Redesigning a minibinder against a Bacillota 8-oxo-dGTP diphosphatase

The surface this binder covers on 8-oxo-dGTP diphosphatase from Bacillota is a patch of strands and loops, where aromatic and aliphatic side chains lie among polar and charged groups. The binder is a 94-residue miniprotein. All structures and binding effects described here are model predictions, and none is an experimental result.

The target sequence, which may be one domain of the enzyme: MITVTAAIIVSNRKVLITKRSENMSIPNLWEFPGGKLKENESLEDCVVREINEELRVRIKVLRHFTTNHHRYDFGYIKLISFITKIESGFIELKEHADIKWVGVDDLSNYKFAPADIPVVRKLEEEGIWASIQD

The starting binder: GKNESVLSLKNPDPNRDWLLEFLDHISKMSLKEAVKFLRNTYGMVPEAFQKVVFGKPVEDAKDAEKIVKKIKKNHDKIRKKVKKEIEKLKKKLQ

Predicted starting complex, target first:
Amino acid sequence: MITVTAAIIVSNRKVLITKRSENMSIPNLWEFPGGKLKENESLEDCVVREINEELRVRIKVLRHFTTNHHRYDFGYIKLISFITKIESGFIELKEHADIKWVGVDDLSNYKFAPADIPVVRKLEEEGIWASIQD
Amino acid sequence: GKNESVLSLKNPDPNRDWLLEFLDHISKMSLKEAVKFLRNTYGMVPEAFQKVVFGKPVEDAKDAEKIVKKIKKNHDKIRKKVKKEIEKLKKKLQ
């Protein structure tokens, strides 16, 4: 099982989505940016580190949003998503093909990686500040 | 960049004027570089400042080149307006 963190980066009532490059697994689909958890790393440190590496910004984790599981041909993914905001820096694309700032009601216009679809659905149903039951 | 990222997160500068730095970055870049920069960063500009910075609210990056050209041409004027608005907000919060 692969544990992956994702950041839902909020600004101006919109969320940032990123497009996976041609060279990535699951290419050319949209996702919330993040990456694999390392040994001896907290979930929050993981998502902060991954966003700095990929987008060159510092984020603050505001809260856990959702956790979901998905089976890909290459492995079983546990995806842990956090609501975040940017504290400093300017976005630079290092690995992704594109980015967009999208209102929650417009997320359905984009094709997402399968593991990210439950996150999109929860955002559409509950909004950015939905309570987490657990 | 692992250690640099961790150090910057530990001690953020609370008096940092991100919007003034944003404008200065655009003014120093080539047109091509500034357009790419704006396409990545426009959503980070607070909504309350978009009219001052961009001339209008911006929902996407379609007009990035036009906006960059306006910012470069009017850099000093826009910078003064932004600084004035920041000072107004600081007084309201005191």

At the start, binder residues W18, E21, F22 and H25 in helix 1 and F37 in helix 2 gather around target F90. Helix 2 also meets target I86, I91, I99 and W101, while binder G43, V45 and E47 make backbone hydrogen bonds with target N12. This design serves as the current lead until a variant outranks it.

Round 1 changes E to D at position 21, in helix 1, and the ranking stays about level. Both acids touch target F90, so the contact survives a shorter side chain, although the binder moves. The current lead keeps E21.

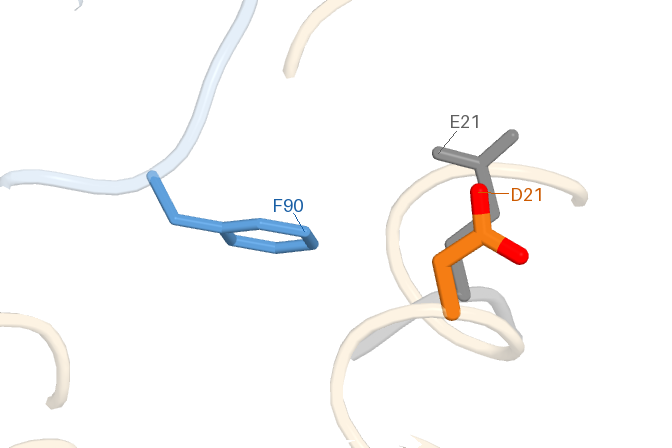
E to D at position 21 beside target F90, with the old side chain gray, the new one orange and the target blue. The close-ups each come from a single predicted structure, whose polar contacts are dashed; some don't hold up in repeat predictions, and the text doesn't count them.

Round 2 changes E to K at position 47, in helix 3, which is expected to hurt. Either residue rests against target N12 and makes a backbone hydrogen bond with it, but the binder settles differently. A positive charge may be unwelcome near target R13 and K14. E47 stays.

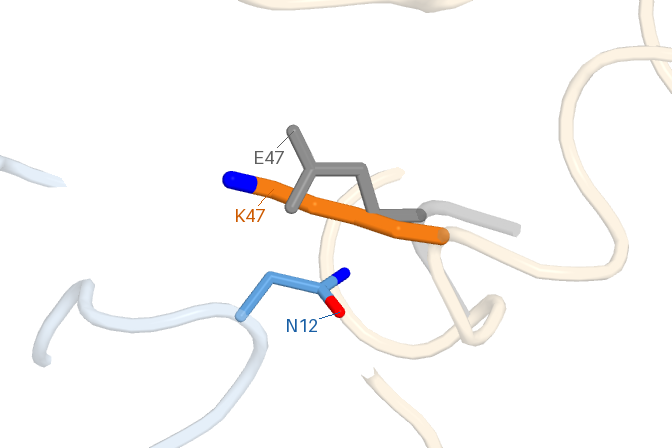
E to K at position 47, with target N12.

Round 3 changes M to Q at position 44, in helix 2, and the design ranks higher. Methionine lies against target I86, F90, I91 and W101. In an adjusted pose, glutamine keeps I86 and I91 and adds hydrogen bonds to the backbone of target G89 and I91. Its amide probably satisfies polar groups that methionine could only cover. This variant becomes the current lead.

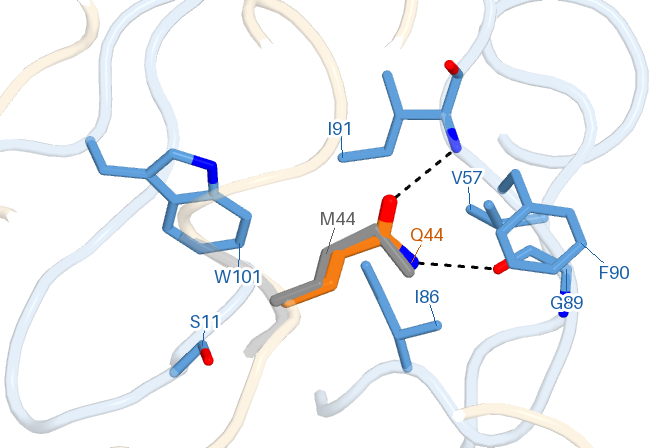
M to Q at position 44, among target I86, G89, F90, I91 and W101.

Round 4 changes Q to F at position 44, and by the model the design is far less likely to bind. No reliable complex emerges, so there are no new contacts to read. Phenylalanine cannot supply glutamine's hydrogen bonds to target G89 and I91, and its rigid ring may not fit where flexible methionine does. Q44 is retained.

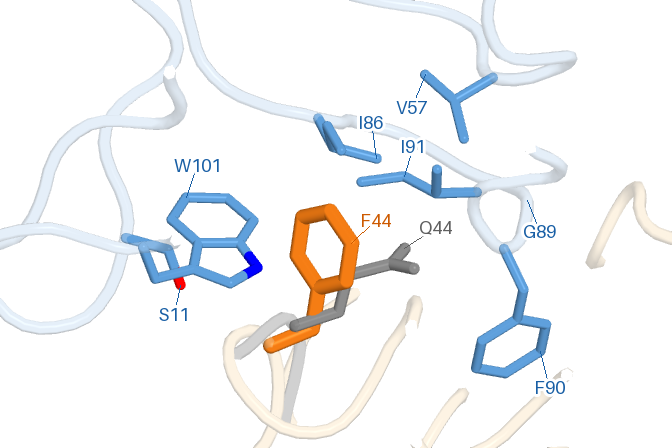
Q to F at position 44, with target I86, G89, F90 and I91.

Round 5 changes H to K at position 25, in helix 1, a mutation expected to help. The binder repositions, but both residues touch target F90, so the contacts do not explain the gain. Lysine may lay its flexible carbon chain along the ring while keeping its charged tip in water. K25 joins the current lead.

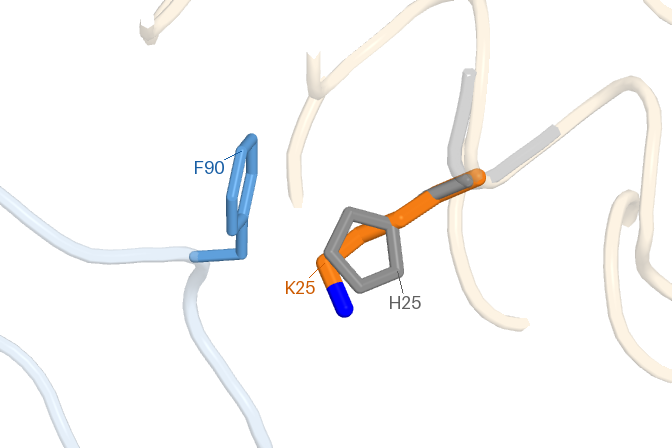
H to K at position 25, beside target F90.

Round 6 changes N to G at position 3, in the N-terminal loop, with little effect on the ranking. The pose changes, but neither residue has a lasting contact with the target. The mutation is not carried forward.

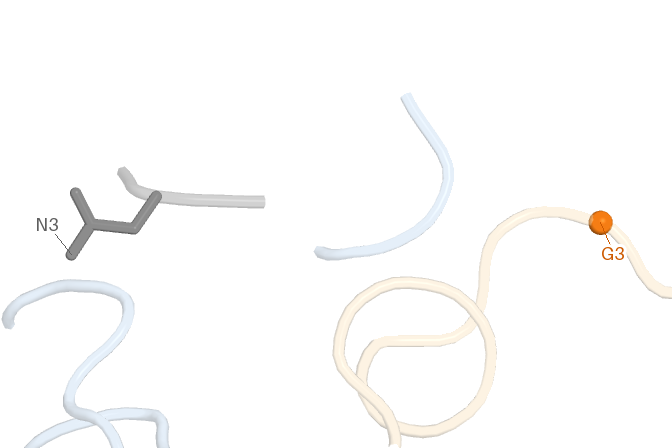
N to G at position 3, with the old binder overlaid on the new pose and no target residue close enough to draw.

Round 7 changes E to D at position 4, in the same loop, and is predicted to be about neutral. The charge is conserved and neither acid steadily engages the target, though the binder again moves. E4 remains.

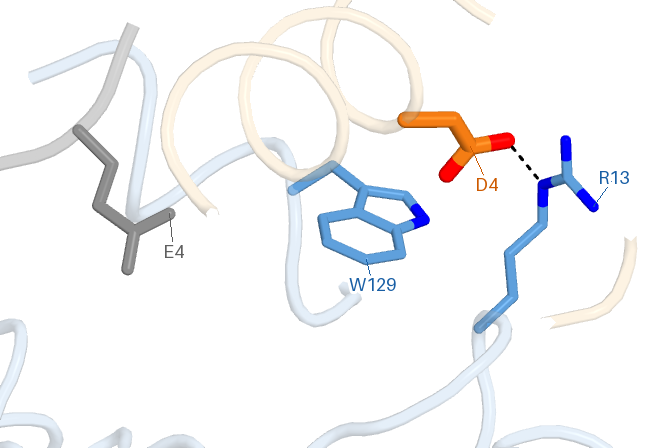
E to D at position 4, with target R13 and W129 and the old binder overlaid on the new pose.

Round 8 combines G to S at position 1, W to Y at position 18 and F to Y at position 37, and the design ranks far lower. Position 1, in the loop, has no stable target contact either way. In helix 1, Y18 still touches target F90 but lacks tryptophan's hydrogen bond to the target G89 backbone. In helix 2, Y37 only grazes target F90 and I91, whereas phenylalanine sits against F90.

As the binder moves, its E21 and K25 leave target F90 and its N40 leaves target I91. New contacts do not compensate: a salt bridge from binder K25 to target E92, a backbone hydrogen bond between binder N40 and target W101, and binder Q44 against target F90. Disturbed packing around F90 is a plausible cause, but no single mutation can be blamed. All are dropped.

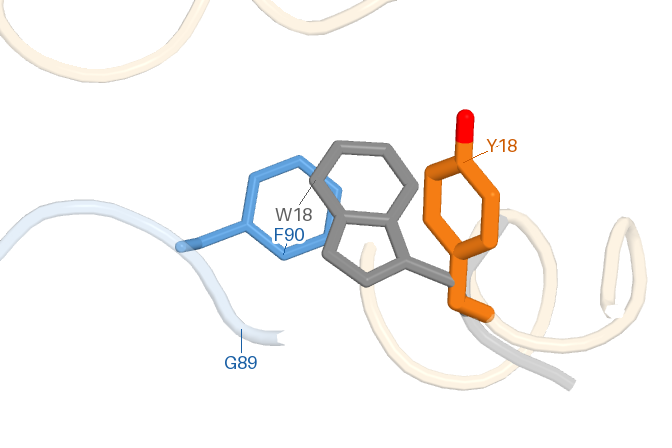
W to Y at position 18, with target G89 and F90.

Round 9 combines V to S at position 6, P to G at position 14 and N to L at position 40, and by the model the design is more likely to bind. Position 6, in the loop, and position 14, in helix 1, have no persistent target contact before or after. In helix 2, N40 of the current lead touches only target I91, while leucine, in an altered pose, reaches I91, E92, L93 and I99. Broader nonpolar packing could explain the gain, although the other mutations may contribute. All three enter the current lead.

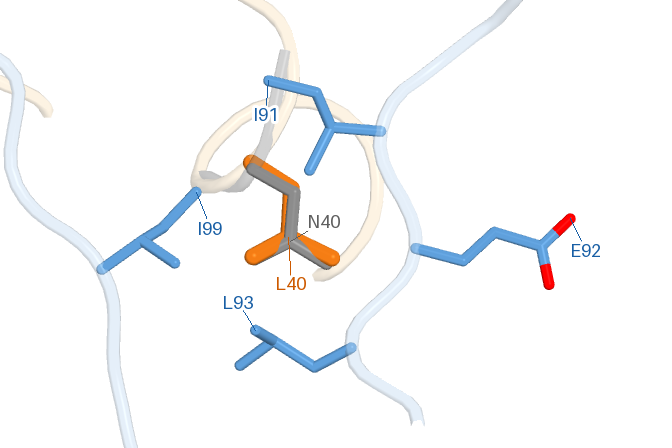
N to L at position 40, with target I91, E92, L93 and I99.

Round 10 changes K to L at position 25 and is expected to hurt greatly. Leucine still touches target F90 as the binder shifts, so the contacts leave the drop unexplained. Since histidine and lysine are both polar, this site may need a side chain comfortable in water as well as against the ring. K25 stays.

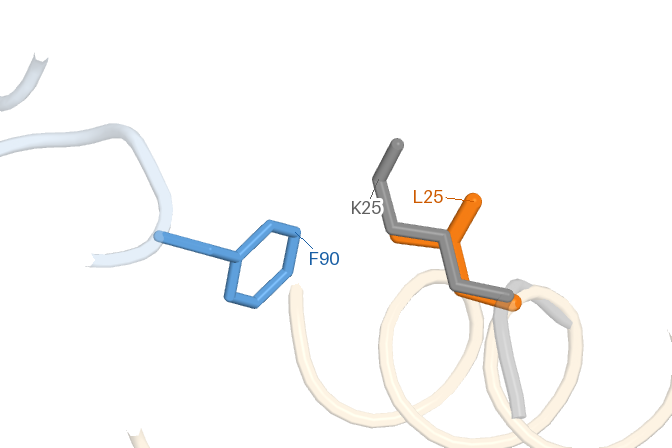
K to L at position 25, beside target F90.

Round 11 changes E to D at position 47, and the design ranks about the same. In the current lead, glutamate forms a salt bridge with target R13. Aspartate trades that for contact with target N12 and keeps the backbone hydrogen bond there. Taken with round 2, this suggests that negative charge matters more than the particular salt bridge. E47 is kept.

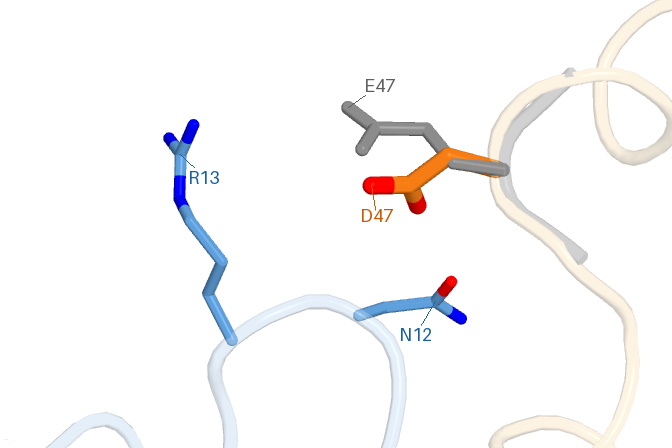
E to D at position 47, with target N12 and R13.

Round 12 combines E to Q at position 21, F to A at position 37 and G to R at position 43, leaving the design far less likely to bind, by the model. In the current lead, E21 and F37 touch target F90, and G43 in helix 2 makes backbone hydrogen bonds with target S11 and N12. The variant cannot be placed with confidence. Alanine removes an aromatic ring and arginine may crowd a close backbone approach, but their effects cannot be separated. The current lead stands.

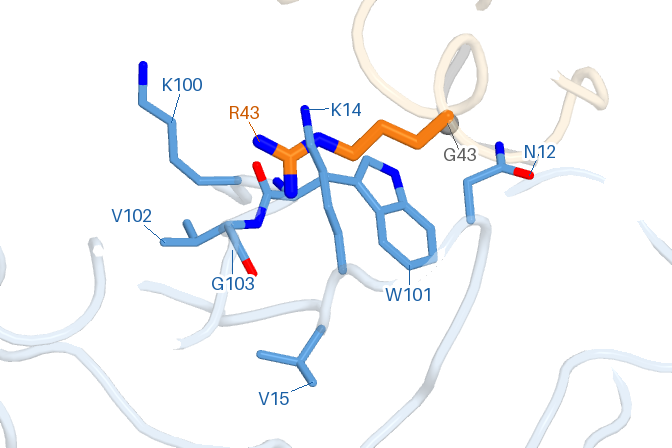
G to R at position 43, with the variant overlaid on the earlier pose near target N12, K14 and W101.

Round 13 changes V to H at position 45, in the loop after helix 2, and the design ranks much lower. The backbone hydrogen bond with target N12 survives, but the binder moves and loses other contacts: its W18 with target G89, its Y42 with target W101, and its G43 with target N12. The larger, more polar histidine seems to unseat the wider interface. V45 remains.

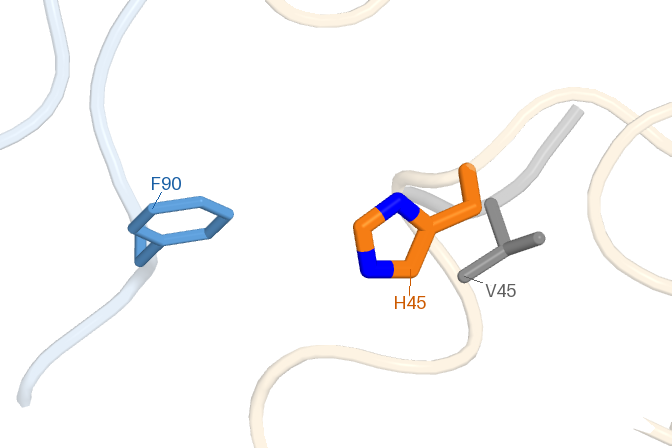
V to H at position 45, with target F90.

Round 14 combines E to Q at position 21, F to R at position 37 and Q to L at position 44, a set expected to hurt badly. The model finds no dependable arrangement for the complex. Arginine brings charge to the spot where F37, like E21, meets target F90, and leucine cannot reproduce glutamine's hydrogen bonds to target G89 and I91. Either could matter, but no mutation is tested alone here, and none is kept.

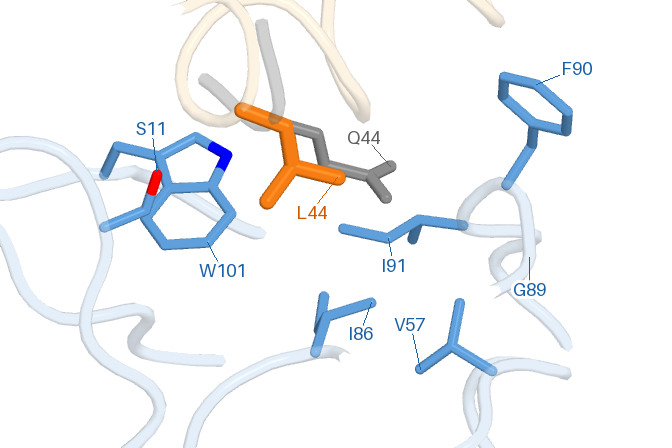
Q to L at position 44, with target I86, G89, F90 and I91.

Round 15 changes E to H at position 59, in a loop, and the ranking is essentially unchanged. The salt bridge with target K14 disappears while the backbone hydrogen bond to it persists, suggesting that this charge pair adds little. The current lead keeps E59.

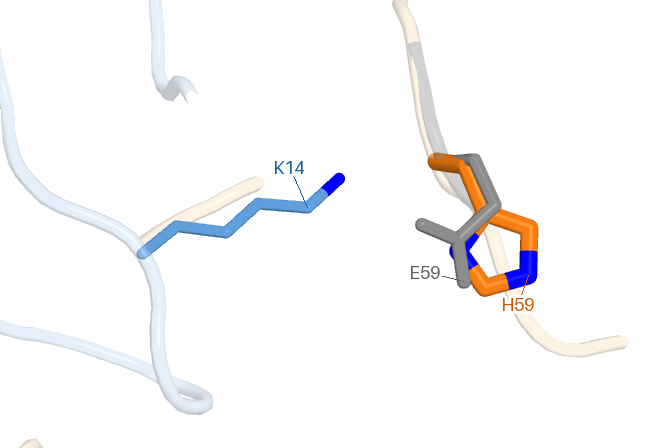
E to H at position 59, beside target K14.

Round 16 changes Y to T at position 42, in helix 2, and the design ranks lower. Tyrosine leans on target W101, whereas threonine holds no consistent contact, and binder L40 also loses target I91. Threonine is probably too short to stand in for the ring. Y42 is retained.

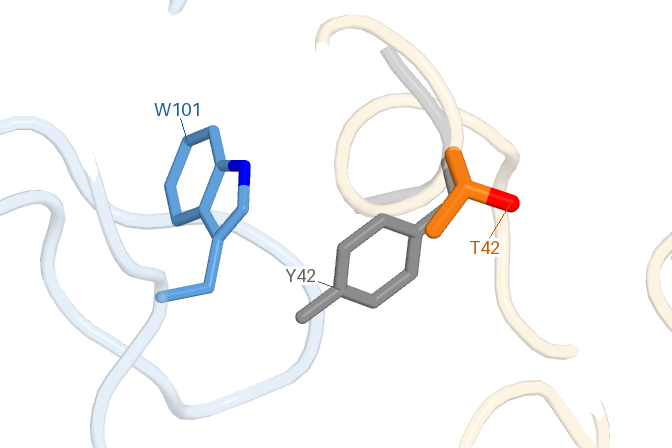
Y to T at position 42, beside target W101.

The best design overall comes from round 9. It carries V to S at position 6, P to G at position 14, H to K at position 25, N to L at position 40 and M to Q at position 44. It ranks far higher than the start, and its interface is predicted with confidence.

Its sequence: GKNESSLSLKNPDGNRDWLLEFLDKISKMSLKEAVKFLRLTYGQVPEAFQKVVFGKPVEDAKDAEKIVKKIKKNHDKIRKKVKKEIEKLKKKLQ

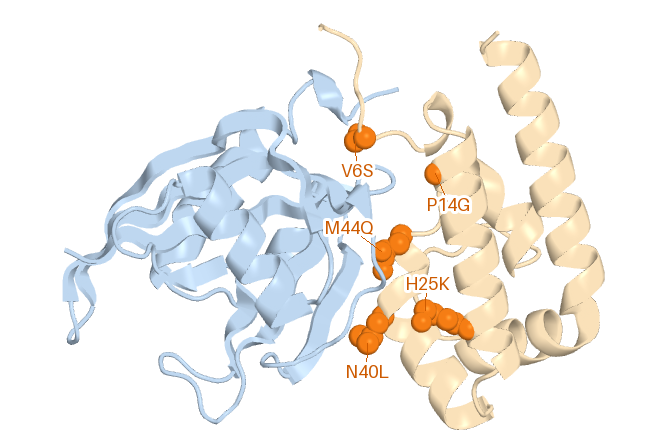
The whole final complex, with the target pale blue, the binder pale orange and the side chains that differ from the start as orange spheres.

The predictions favor a binder that surrounds target F90 with aromatic W18, F22 and F37, supported by E21, K25 and T41. Position 21 accepts either acid, while position 25 does best with lysine and poorly with leucine. They favor glutamine at position 44 to hydrogen-bond with the backbone of target G89 and I91, and tyrosine at position 42 to meet target W101. Leucine at position 40 appears to suit target I91, L93 and I99, though it is never tested alone.

Near target N12, the favored binder keeps the backbone hydrogen bonds of G43 and V45 and has an acid at position 47. Positions 3, 4 and 59 tolerate the mutations tried. The predictions argue against phenylalanine at 44, histidine at 45, lysine at 47 and threonine at 42 and, less certainly because those mutations come in groups, against replacing binder W18, F37 or G43.